# Substitutions in a nanobody against a Vibrio photo-lyase

The target is deoxyribodipyrimidine photo-lyase from Vibrio, possibly a single domain of it: MKLVWLRRDLRAVDNAALNEALISGEPVCALFVATPQQWQQHDLAPIQADLIYRRLFALQEELSALNVPLLYREVATFADSVDAVQQVAVASGAKQVLANRDYELNEQKRDALAAERLQQHGIDWHSFDDKCVMAPGSV

The starting nanobody, numbered sequentially along its chain: QVQLQESGGGLVQPGGSLRLSCAASGFTIRNNPMRWYRQAPGEEREFVAFILNDDDFINYADSVKGRFTISRDNGKNTLYLQMNSLKPEDTAVYFCVADSIRYGESWGQGTQVTVSS

Folding the sequences together gives this model.
């Protein structure tokens, strides 16, 4: 089973990590980890947060057409996201976690920590350059 | 609101069997991953079983593999755990777990399983 960790790439089309996960024909699960308290602390507008959730509901249907369930977790901080990803990957029996690269410093540090912790459980981390970025609000 | 209600627990002798049910309301289990966890007194919650889709992919904890079977009935919106060859170490409160978009992780109230001679 392959786990695709979705961050800003909330789309089923032209998604490098998702496309790579689907190539083998192995079972694929997608995961989104929300940090709504941290979104408020970083001045994310309530309308933008609501549009993320509306995008998630639509994405769930799009992924269902590909036989890819969308799993959702909510945590307090970006650092807690690593714990959530690890727990889901272990519980689901994932052998690989795939994600599109984030290029911001804090997100790169988070992803490096995730890769390290997953490797300790024998789970491979794979990241991809994905040049299609979902615009905030999508409206 | 997501509501999960477990049932089917009880007292059973070692080697016995039980079937747990988890009825969901306010949430459709079809094509959504579902899980079973358990918690023995004084211990942390422990993963038991995961189902990705209907029968597409299933994962079990090593301690229950070959003895437990997770399944679902989408028509009844109900998750199941068939537990065979029960051991004293399987004694715990068993929870079904769902993740819903926006409301997060939802846990049932749990059902007690006691395995003793």
């Amino acid at each position: 089973m392959k786990l695709v960790w979705l961050r800003r790439d909330l789309r089923a089309v032209d998604n490098a990590a998702l496309n790579e996960a689907l190539i083998s024909g192995e079972p694929v699960c997608a995961l989104f980890v929300a940090t709504p308290q941290q979104w408020q602390q970083h001045d994310l507008a309530p309308i933008q947060a609501d549009l993320i959730y509306r995008r998630l509901f639509a994405l769930q249907e799009e992924l269902s057409a590909l036989n890819v369930p969308l799993l959702y977790r909510e945590v307090a901080t970006f650092a807690d996201s690593v714990d959530a990803v690890q727990q889901v990957a272990v519980a689901s029996g994932a052998k690989q976690v795939l994600a599109n690269r984030d290029y911001e410093l804090n997100e790169q540090k988070r992803d490096a920590l995730a890769a390290e912790r997953l490797q300790q459980h024998g789970i491979d981390w794979h990241s991809f350059d994905d040049k299609c970025v979902m615009a905030p609000g999508s409206v | 609101q997501v509501q999960l209600q477990e049932s089917g627990g009880g007292l059973v002798q070692p080697g016995g069997s039980l079937r747990l049910s988890c009825a969901a309301s306010g949430f459709t289990i079809r094509n959504n991953p579902m899980r079973w966890y358990r918690q023995a007194p004084g211990e942390e919650r422990e993963f038991v079983a995961f189902i990705l889709n209907d029968d597409d992919f299933i994962n079990y904890a090593d301690s229950v593999k070959g003895r437990f079977t997770i399944s679902r009935d989408n028509g009844k919106n109900t998750l199941y755990l068939q537990m065979n060859s029960l051991k004293p170490e399987d004694t715990a409160v068993y929870f079904c777990v769902a993740d819903s978009i926006r409301y997060g992780e939802s846990w049932g109230q749990g059902t007690q399983v006691t395995v003793s001679s």

All structures and binding effects here come from computation, not experiment.

## Step 1: P33L

In your opinion, does P33L push the binder's affinity up or down?

Prediction: Down, by a lot. The binder's Pro33, in CDR1, rests against target Pro69 and Leu71. With leucine, no reliable binding pose emerges. Replacing proline frees the backbone and adds bulk, which this starting design may not accommodate.

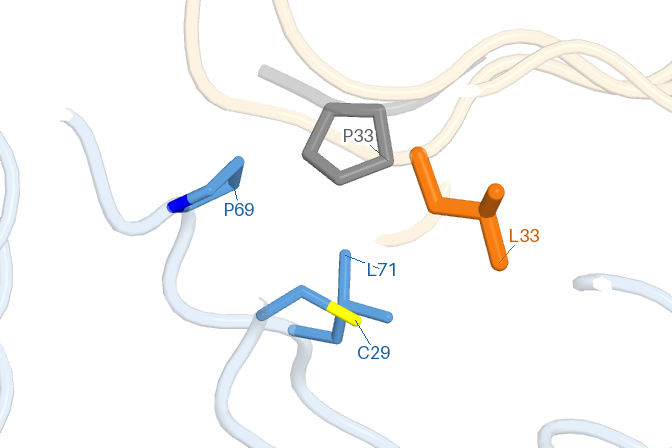
P33L near target Cys29, Pro69 and Leu71, with the old side chain gray, the new one orange and target residues blue. Only one of the repeated predictions is pictured each time, with dashes for its possible hydrogen bonds; the text counts only contacts that most of the models share.

## Step 2: N53G

Briefly: N53G and binding?

Prediction: Greatly impairs it. Asn53 in CDR2 lies against the target's Pro69, and the glycine variant cannot be placed with confidence. Glycine removes that contact surface and may also loosen the loop.

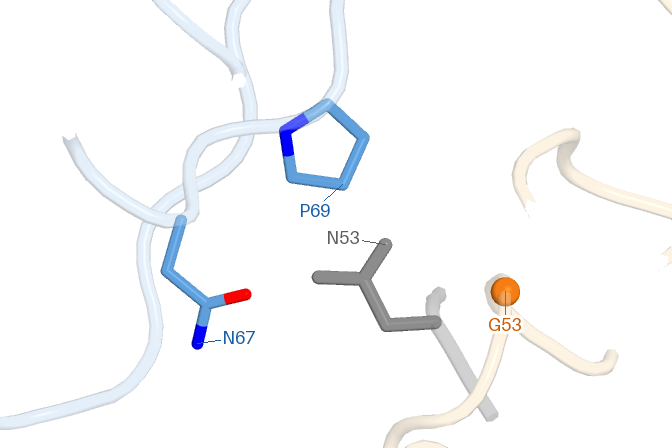
N53G beside target Asn67 and Pro69.

## Step 3: D99S

Is the D99S variant a poorer binder than the running best?

Prediction: Yes, far poorer. Asp99 in CDR3 touches target Leu71 and forms a salt bridge with Arg73 on the same strand. Serine is shorter and neutral, and the pose becomes uncertain, plausibly because the charge pair is gone.

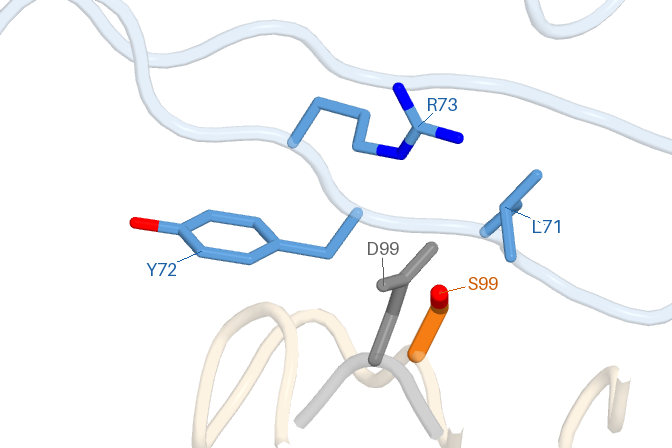
D99S laid onto the earlier design's pose, with target Leu71, Tyr72 and Arg73.

## Step 4: L52N

Would one anticipate the L52N variant to bind less well than the running best?

Prediction: Yes, much less well. Leu52 in CDR2 covers the target's Cys29 and Pro69, and asparagine yields no dependable pose. A small polar amide is probably a poor match for these nonpolar surfaces.

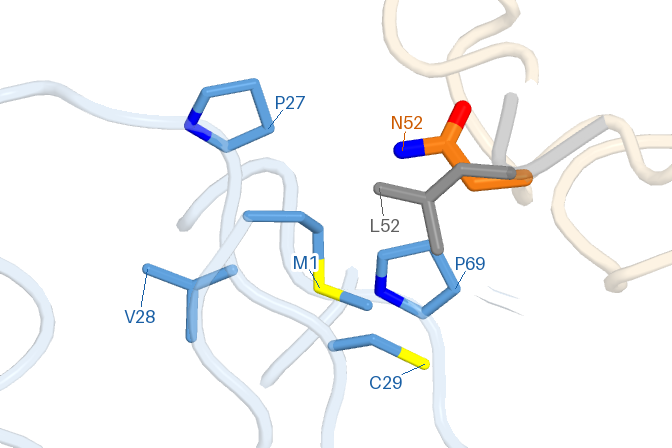
L52N laid onto the earlier design's pose, near target Pro27, Cys29 and Pro69.

## Step 5: F50Y

The budget covers only variants that improve binding. Does F50Y qualify?

Prediction: It doesn't; binding falls sharply. Phe50 in CDR2 presses against target Ser92. Tyrosine adds just a hydroxyl, yet the model finds no convincing complex. That group may lack room or a hydrogen-bond partner.

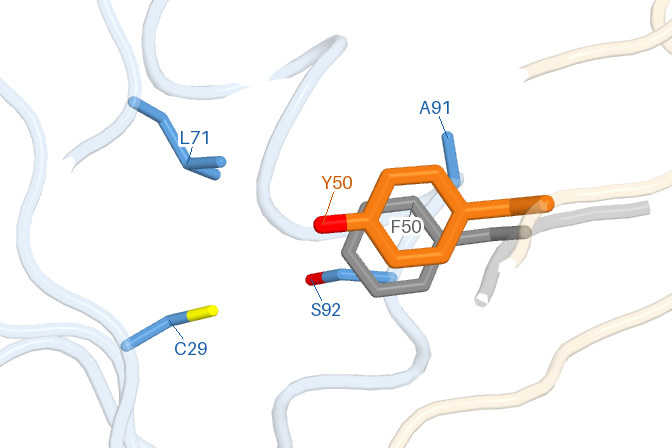
F50Y with target Leu71, Ala91 and Ser92.

## Step 6: N59V

Suppose someone swaps in N59V. Is that an upgrade for binding?

Prediction: No, a major downgrade. Asn59 in CDR2 hydrogen-bonds to the backbone of target Ala91 and touches Ser92 and Gly93. Valine's side chain cannot hydrogen-bond, which may explain why the variant has no clear placement.

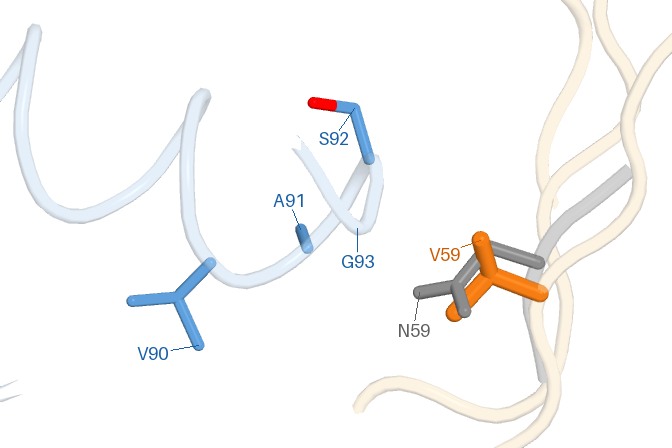
N59V beside target Ala91, Ser92 and Gly93.

## Step 7: N31R

Which way do you think N31R moves affinity?

Prediction: Neither direction, it seems. Asn31 in CDR1 only grazes target Ser64 and Pro69, whereas arginine reaches Glu61 and forms a salt bridge. A charge pair at the edge of an interface may barely repay the cost of displacing water. The starting design remains the running best.

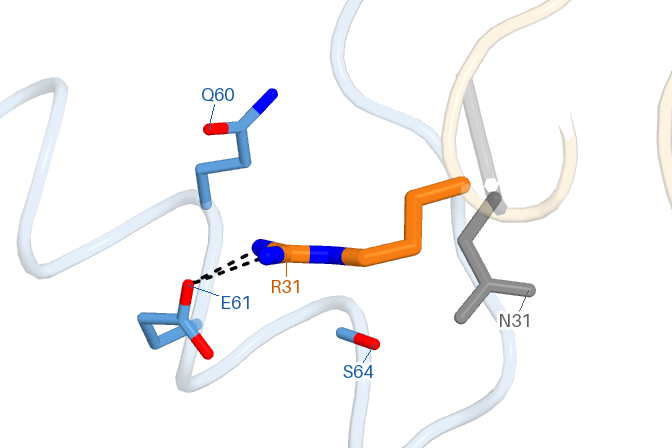
N31R with target Gln60, Glu61 and Ser64.

## Step 8: S100I

In short, what does S100I do to binding?

Prediction: Greatly improves it. Serine and isoleucine alike scarcely brush target Tyr72 from this CDR3 position, so direct contact does not explain the gain. Elsewhere, the binder's Asn31 gains a hydrogen bond to target Ser64, and its Asp99 now packs against Arg73. The branched isoleucine may steady CDR3 in a useful shape. S100I is carried forward in the new running best.

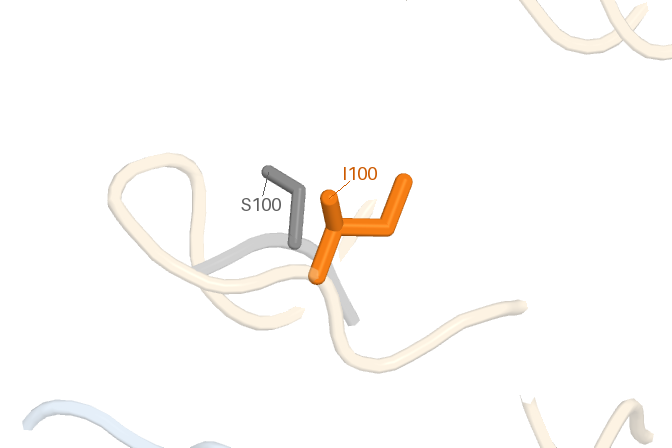
S100I, with no target residue close enough to be drawn.

## Step 9: I101F

Does I101F make a poorer binder than the running best?

Prediction: Yes, a much poorer one. Ile101 in CDR3 nestles among target Leu56, Phe57, Gln60 and Tyr72. Phenylalanine keeps these contacts and adds Leu70, while the binder's Arg102 gains contact with target Phe57. However, Arg102 loses its salt bridge to target Asp50, and both contacts gained in step 8 disappear. The larger ring seems to fit only by displacing its neighbors.

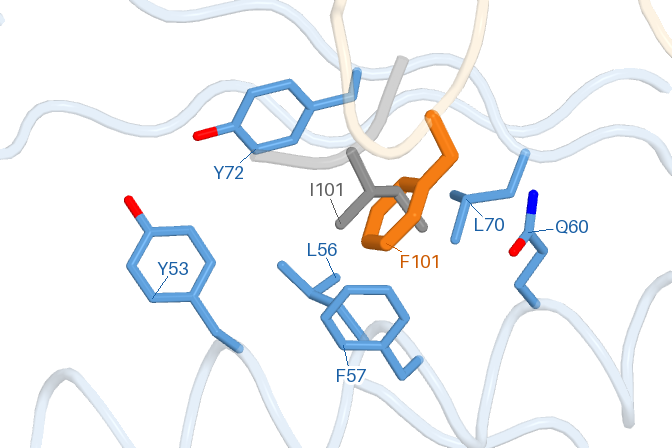
I101F among target Leu56, Phe57, Gln60, Leu70 and Tyr72.

## Step 10: L52Y

Should we expect weaker binding from L52Y than from the running best?

Prediction: No, comparable binding. Tyrosine trades leucine's contact with target Cys29 for Asn67 and Val68, keeps Pro69, and hydrogen-bonds to the Val68 backbone.

The pose shifts. The binder's Phe57 reaches target Cys29 and Pro69, and its Asp99 hydrogen-bonds to the Tyr72 backbone. Meanwhile, binder Asn31, Phe47 and Phe50 lose their contacts with target Ser64, Ala91 and Ser92, respectively. Gains and losses appear to cancel, and Leu52 stays.

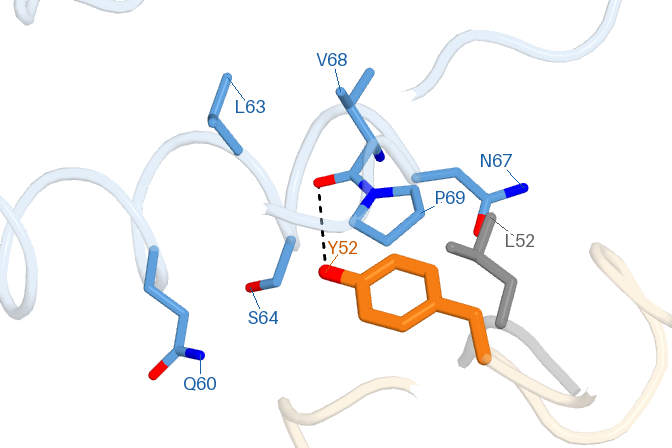
L52Y with the old binder laid onto the new pose, near target Asn67, Val68 and Pro69.

## Step 11: I101Y

If only improved binders are worth making, does I101Y qualify?

Prediction: It doesn't; binding drops steeply. Tyrosine replaces the isoleucine that sits against target Leu56, Phe57, Gln60 and Tyr72, and no trustworthy pose results. Together with I101F, this suggests that the largely hydrophobic patch suits a compact aliphatic side chain better than a ring.

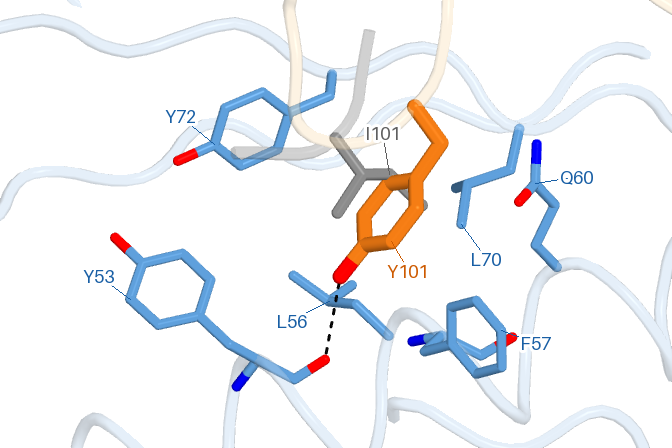
I101Y among target Leu56, Phe57, Gln60 and Tyr72.

## Step 12: D99N

Would swapping in D99N be an upgrade for binding?

Prediction: No, a large downgrade. Asparagine is close to aspartate in shape but cannot form the salt bridge with target Arg73, and the complex is left poorly defined. This points to the charge of the binder's Asp99, beyond its packing against target Leu71 and Arg73.

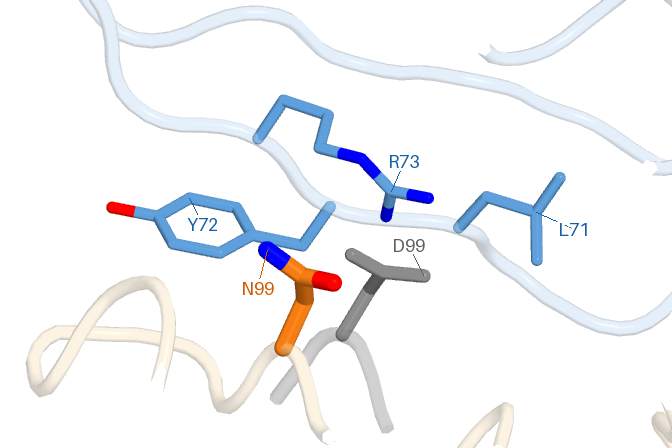
D99N beside target Leu71, Tyr72 and Arg73.

## Step 13: F57Q

What is your view: does F57Q raise or lower affinity?

Prediction: Apparently neither. The binder's Phe57, in CDR2, lies against target Met1, Pro27 and Gly93. Glutamine keeps the first two and hydrogen-bonds to the target's Ser92 backbone. Binder Asn59 gains a hydrogen bond to the backbone of target Val90, but Asn53 and Asp56 lose theirs to target Asn67. The exchange looks even, so a ring seems dispensable here. The running best is unchanged.

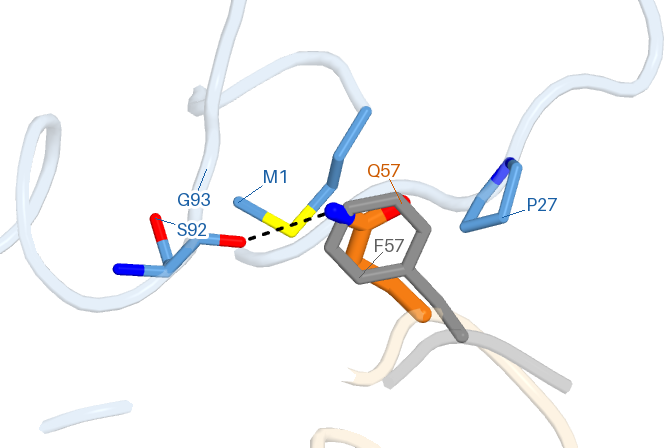
F57Q with target Met1, Pro27, Ser92 and Gly93.

## Step 14: N32T

Briefly: the effect of N32T on binding?

Prediction: Severely impairs it. Asn32 in CDR1 hydrogen-bonds to target Gln60, while threonine makes no lasting contact, perhaps because its polar group has less reach. The hydrogen bonds from binder Asn53 and Asp56 to target Asn67 also vanish.

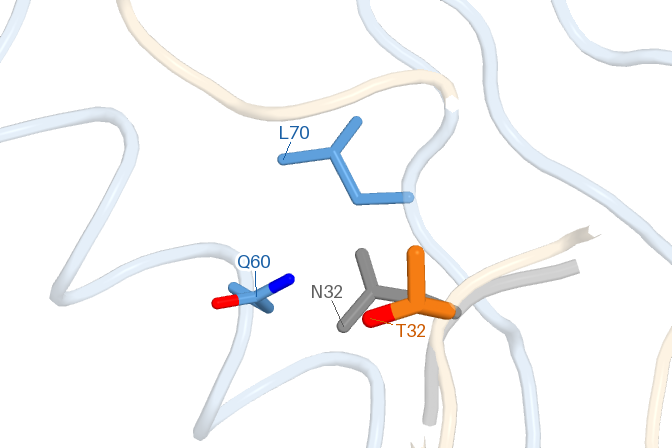
N32T near target Gln60 and Leu70.

## Step 15: D99E

Is the D99E variant a weaker binder than the running best?

Prediction: Yes, far weaker. Glutamate keeps the negative charge but adds a methylene, and the model cannot settle on a pose. With serine and asparagine also faring badly, pairing with target Arg73 appears to require both aspartate's charge and its length.

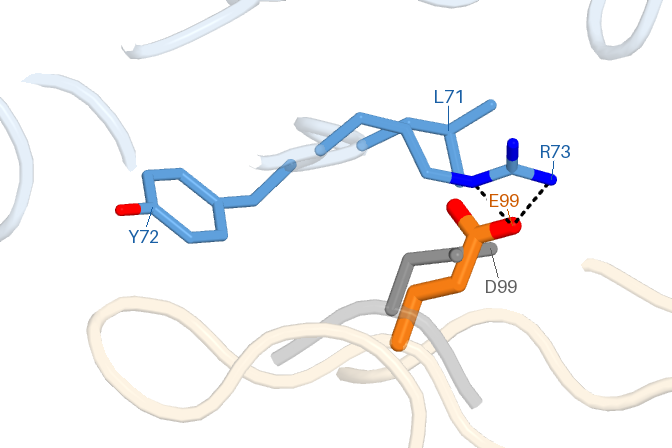
D99E beside target Leu71, Tyr72 and Arg73.

## Step 16: P33L

Would one anticipate P33L, now alongside S100I, to bind less well than the running best?

Prediction: No; one would anticipate better binding. Leucine keeps proline's contact with target Leu71 and trades Pro69 for Ser92. Binder Arg30 gains a hydrogen bond to target Ser64. At target Asn67, packing by binder Asn53 and a hydrogen bond from the Asp54 backbone replace the hydrogen bonds from Asn53 and Asp56. Framework residue Phe47 loses contact with target Ala91.

Only S100I distinguishes this variant from the one in step 1, so the effect of Leu33 depends on its background. Perhaps a steadier CDR3 lets the interface adjust around it. P33L joins the running best.

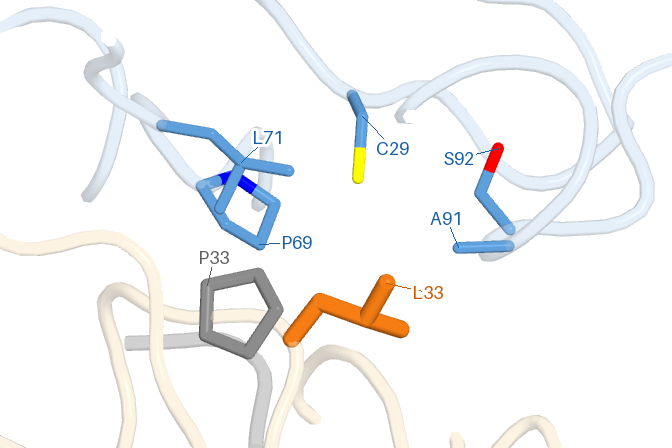
P33L with target Pro69, Leu71 and Ser92.

## Step 17: R102L

With funds only for variants that bind better, does R102L make the cut?

Prediction: It doesn't; binding goes far down. Arg102 in CDR3 forms a salt bridge with target Asp50 and lies along Tyr53 and Phe57 of the same helix. Leucine gives no credible pose. It could offer packing, but the missing charge and reach probably matter more.

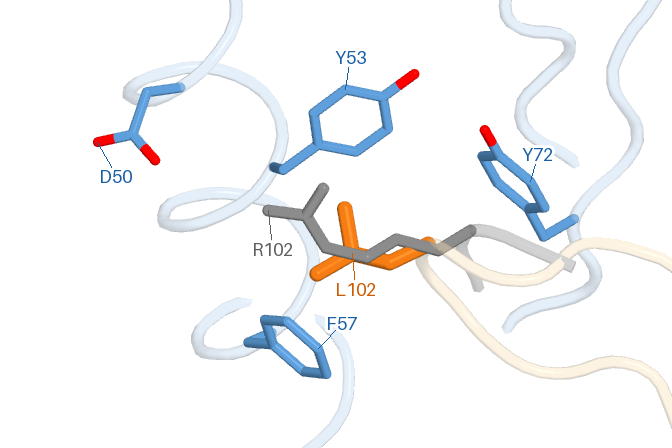
R102L with target Asp50, Tyr53 and Phe57.

## Step 18: F57N

Suppose F57N goes in. Is that an upgrade for binding?

Prediction: No, a downgrade. The binder's Phe57 touches target Met1 and Pro27, and asparagine retains only Pro27. Binder Asp54 and Asp55 also lose their hydrogen bonds to target Asn67. Since the longer glutamine is tolerated in step 13, albeit before P33L, reach may count for more than aromaticity.

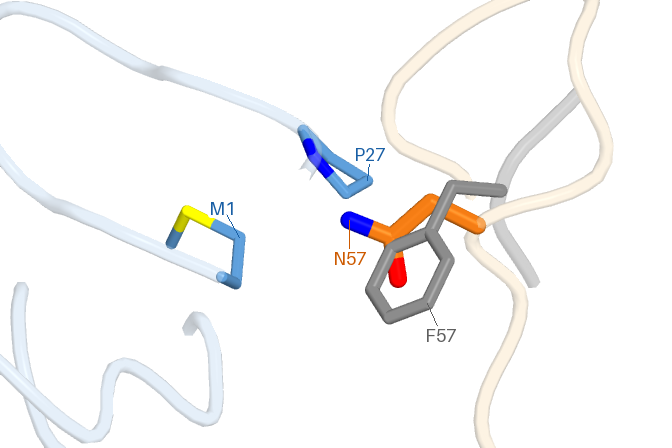
F57N near target Met1 and Pro27.

## What this target wants from a binder

The overall best design carries P33L/S100I, has a confidently modelled interface, and is predicted to bind far better than the start: QVQLQESGGGLVQPGGSLRLSCAASGFTIRNNLMRWYRQAPGEEREFVAFILNDDDFINYADSVKGRFTISRDNGKNTLYLQMNSLKPEDTAVYFCVADIIRYGESWGQGTQVTVSS

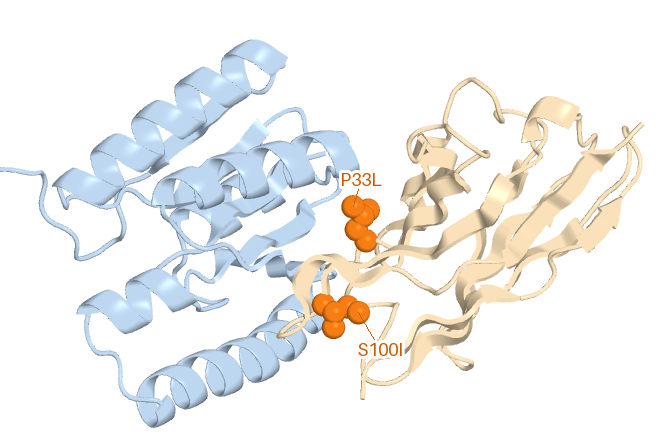
The whole final complex, with the target pale blue, the binder pale orange and the P33L/S100I side chains as orange spheres.

The predictions favor a precisely fitted CDR3. Asp99 pairs with target Arg73, which binder Glu105 also engages. Ile101 fills the patch formed by target Leu56, Phe57, Gln60 and Tyr72, and Arg102 reaches target Asp50. Isoleucine is favored at binder position 100, apparently for an indirect effect.

In CDR1, they favor Asn32, and Leu33 against target Leu71 and Ser92 when Ile100 accompanies it. In CDR2, they favor Phe50 against target Ser92, Asn53 beside target Asn67 and Pro69, and asparagine over valine at 59. Binder position 52 wants nonpolar bulk near target Pro69, from leucine or tyrosine. Position 57 wants enough length to touch target Met1 and Pro27, from phenylalanine or glutamine.

The predictions argue against removing the charges at binder positions 99 and 102, lengthening Asp99, putting a ring at 101 or a hydroxyl on Phe50, and using small side chains at 52, 53 or 57. An added salt bridge or extra packing need not improve predicted binding, so judge each substitution by the whole interface and the background it enters.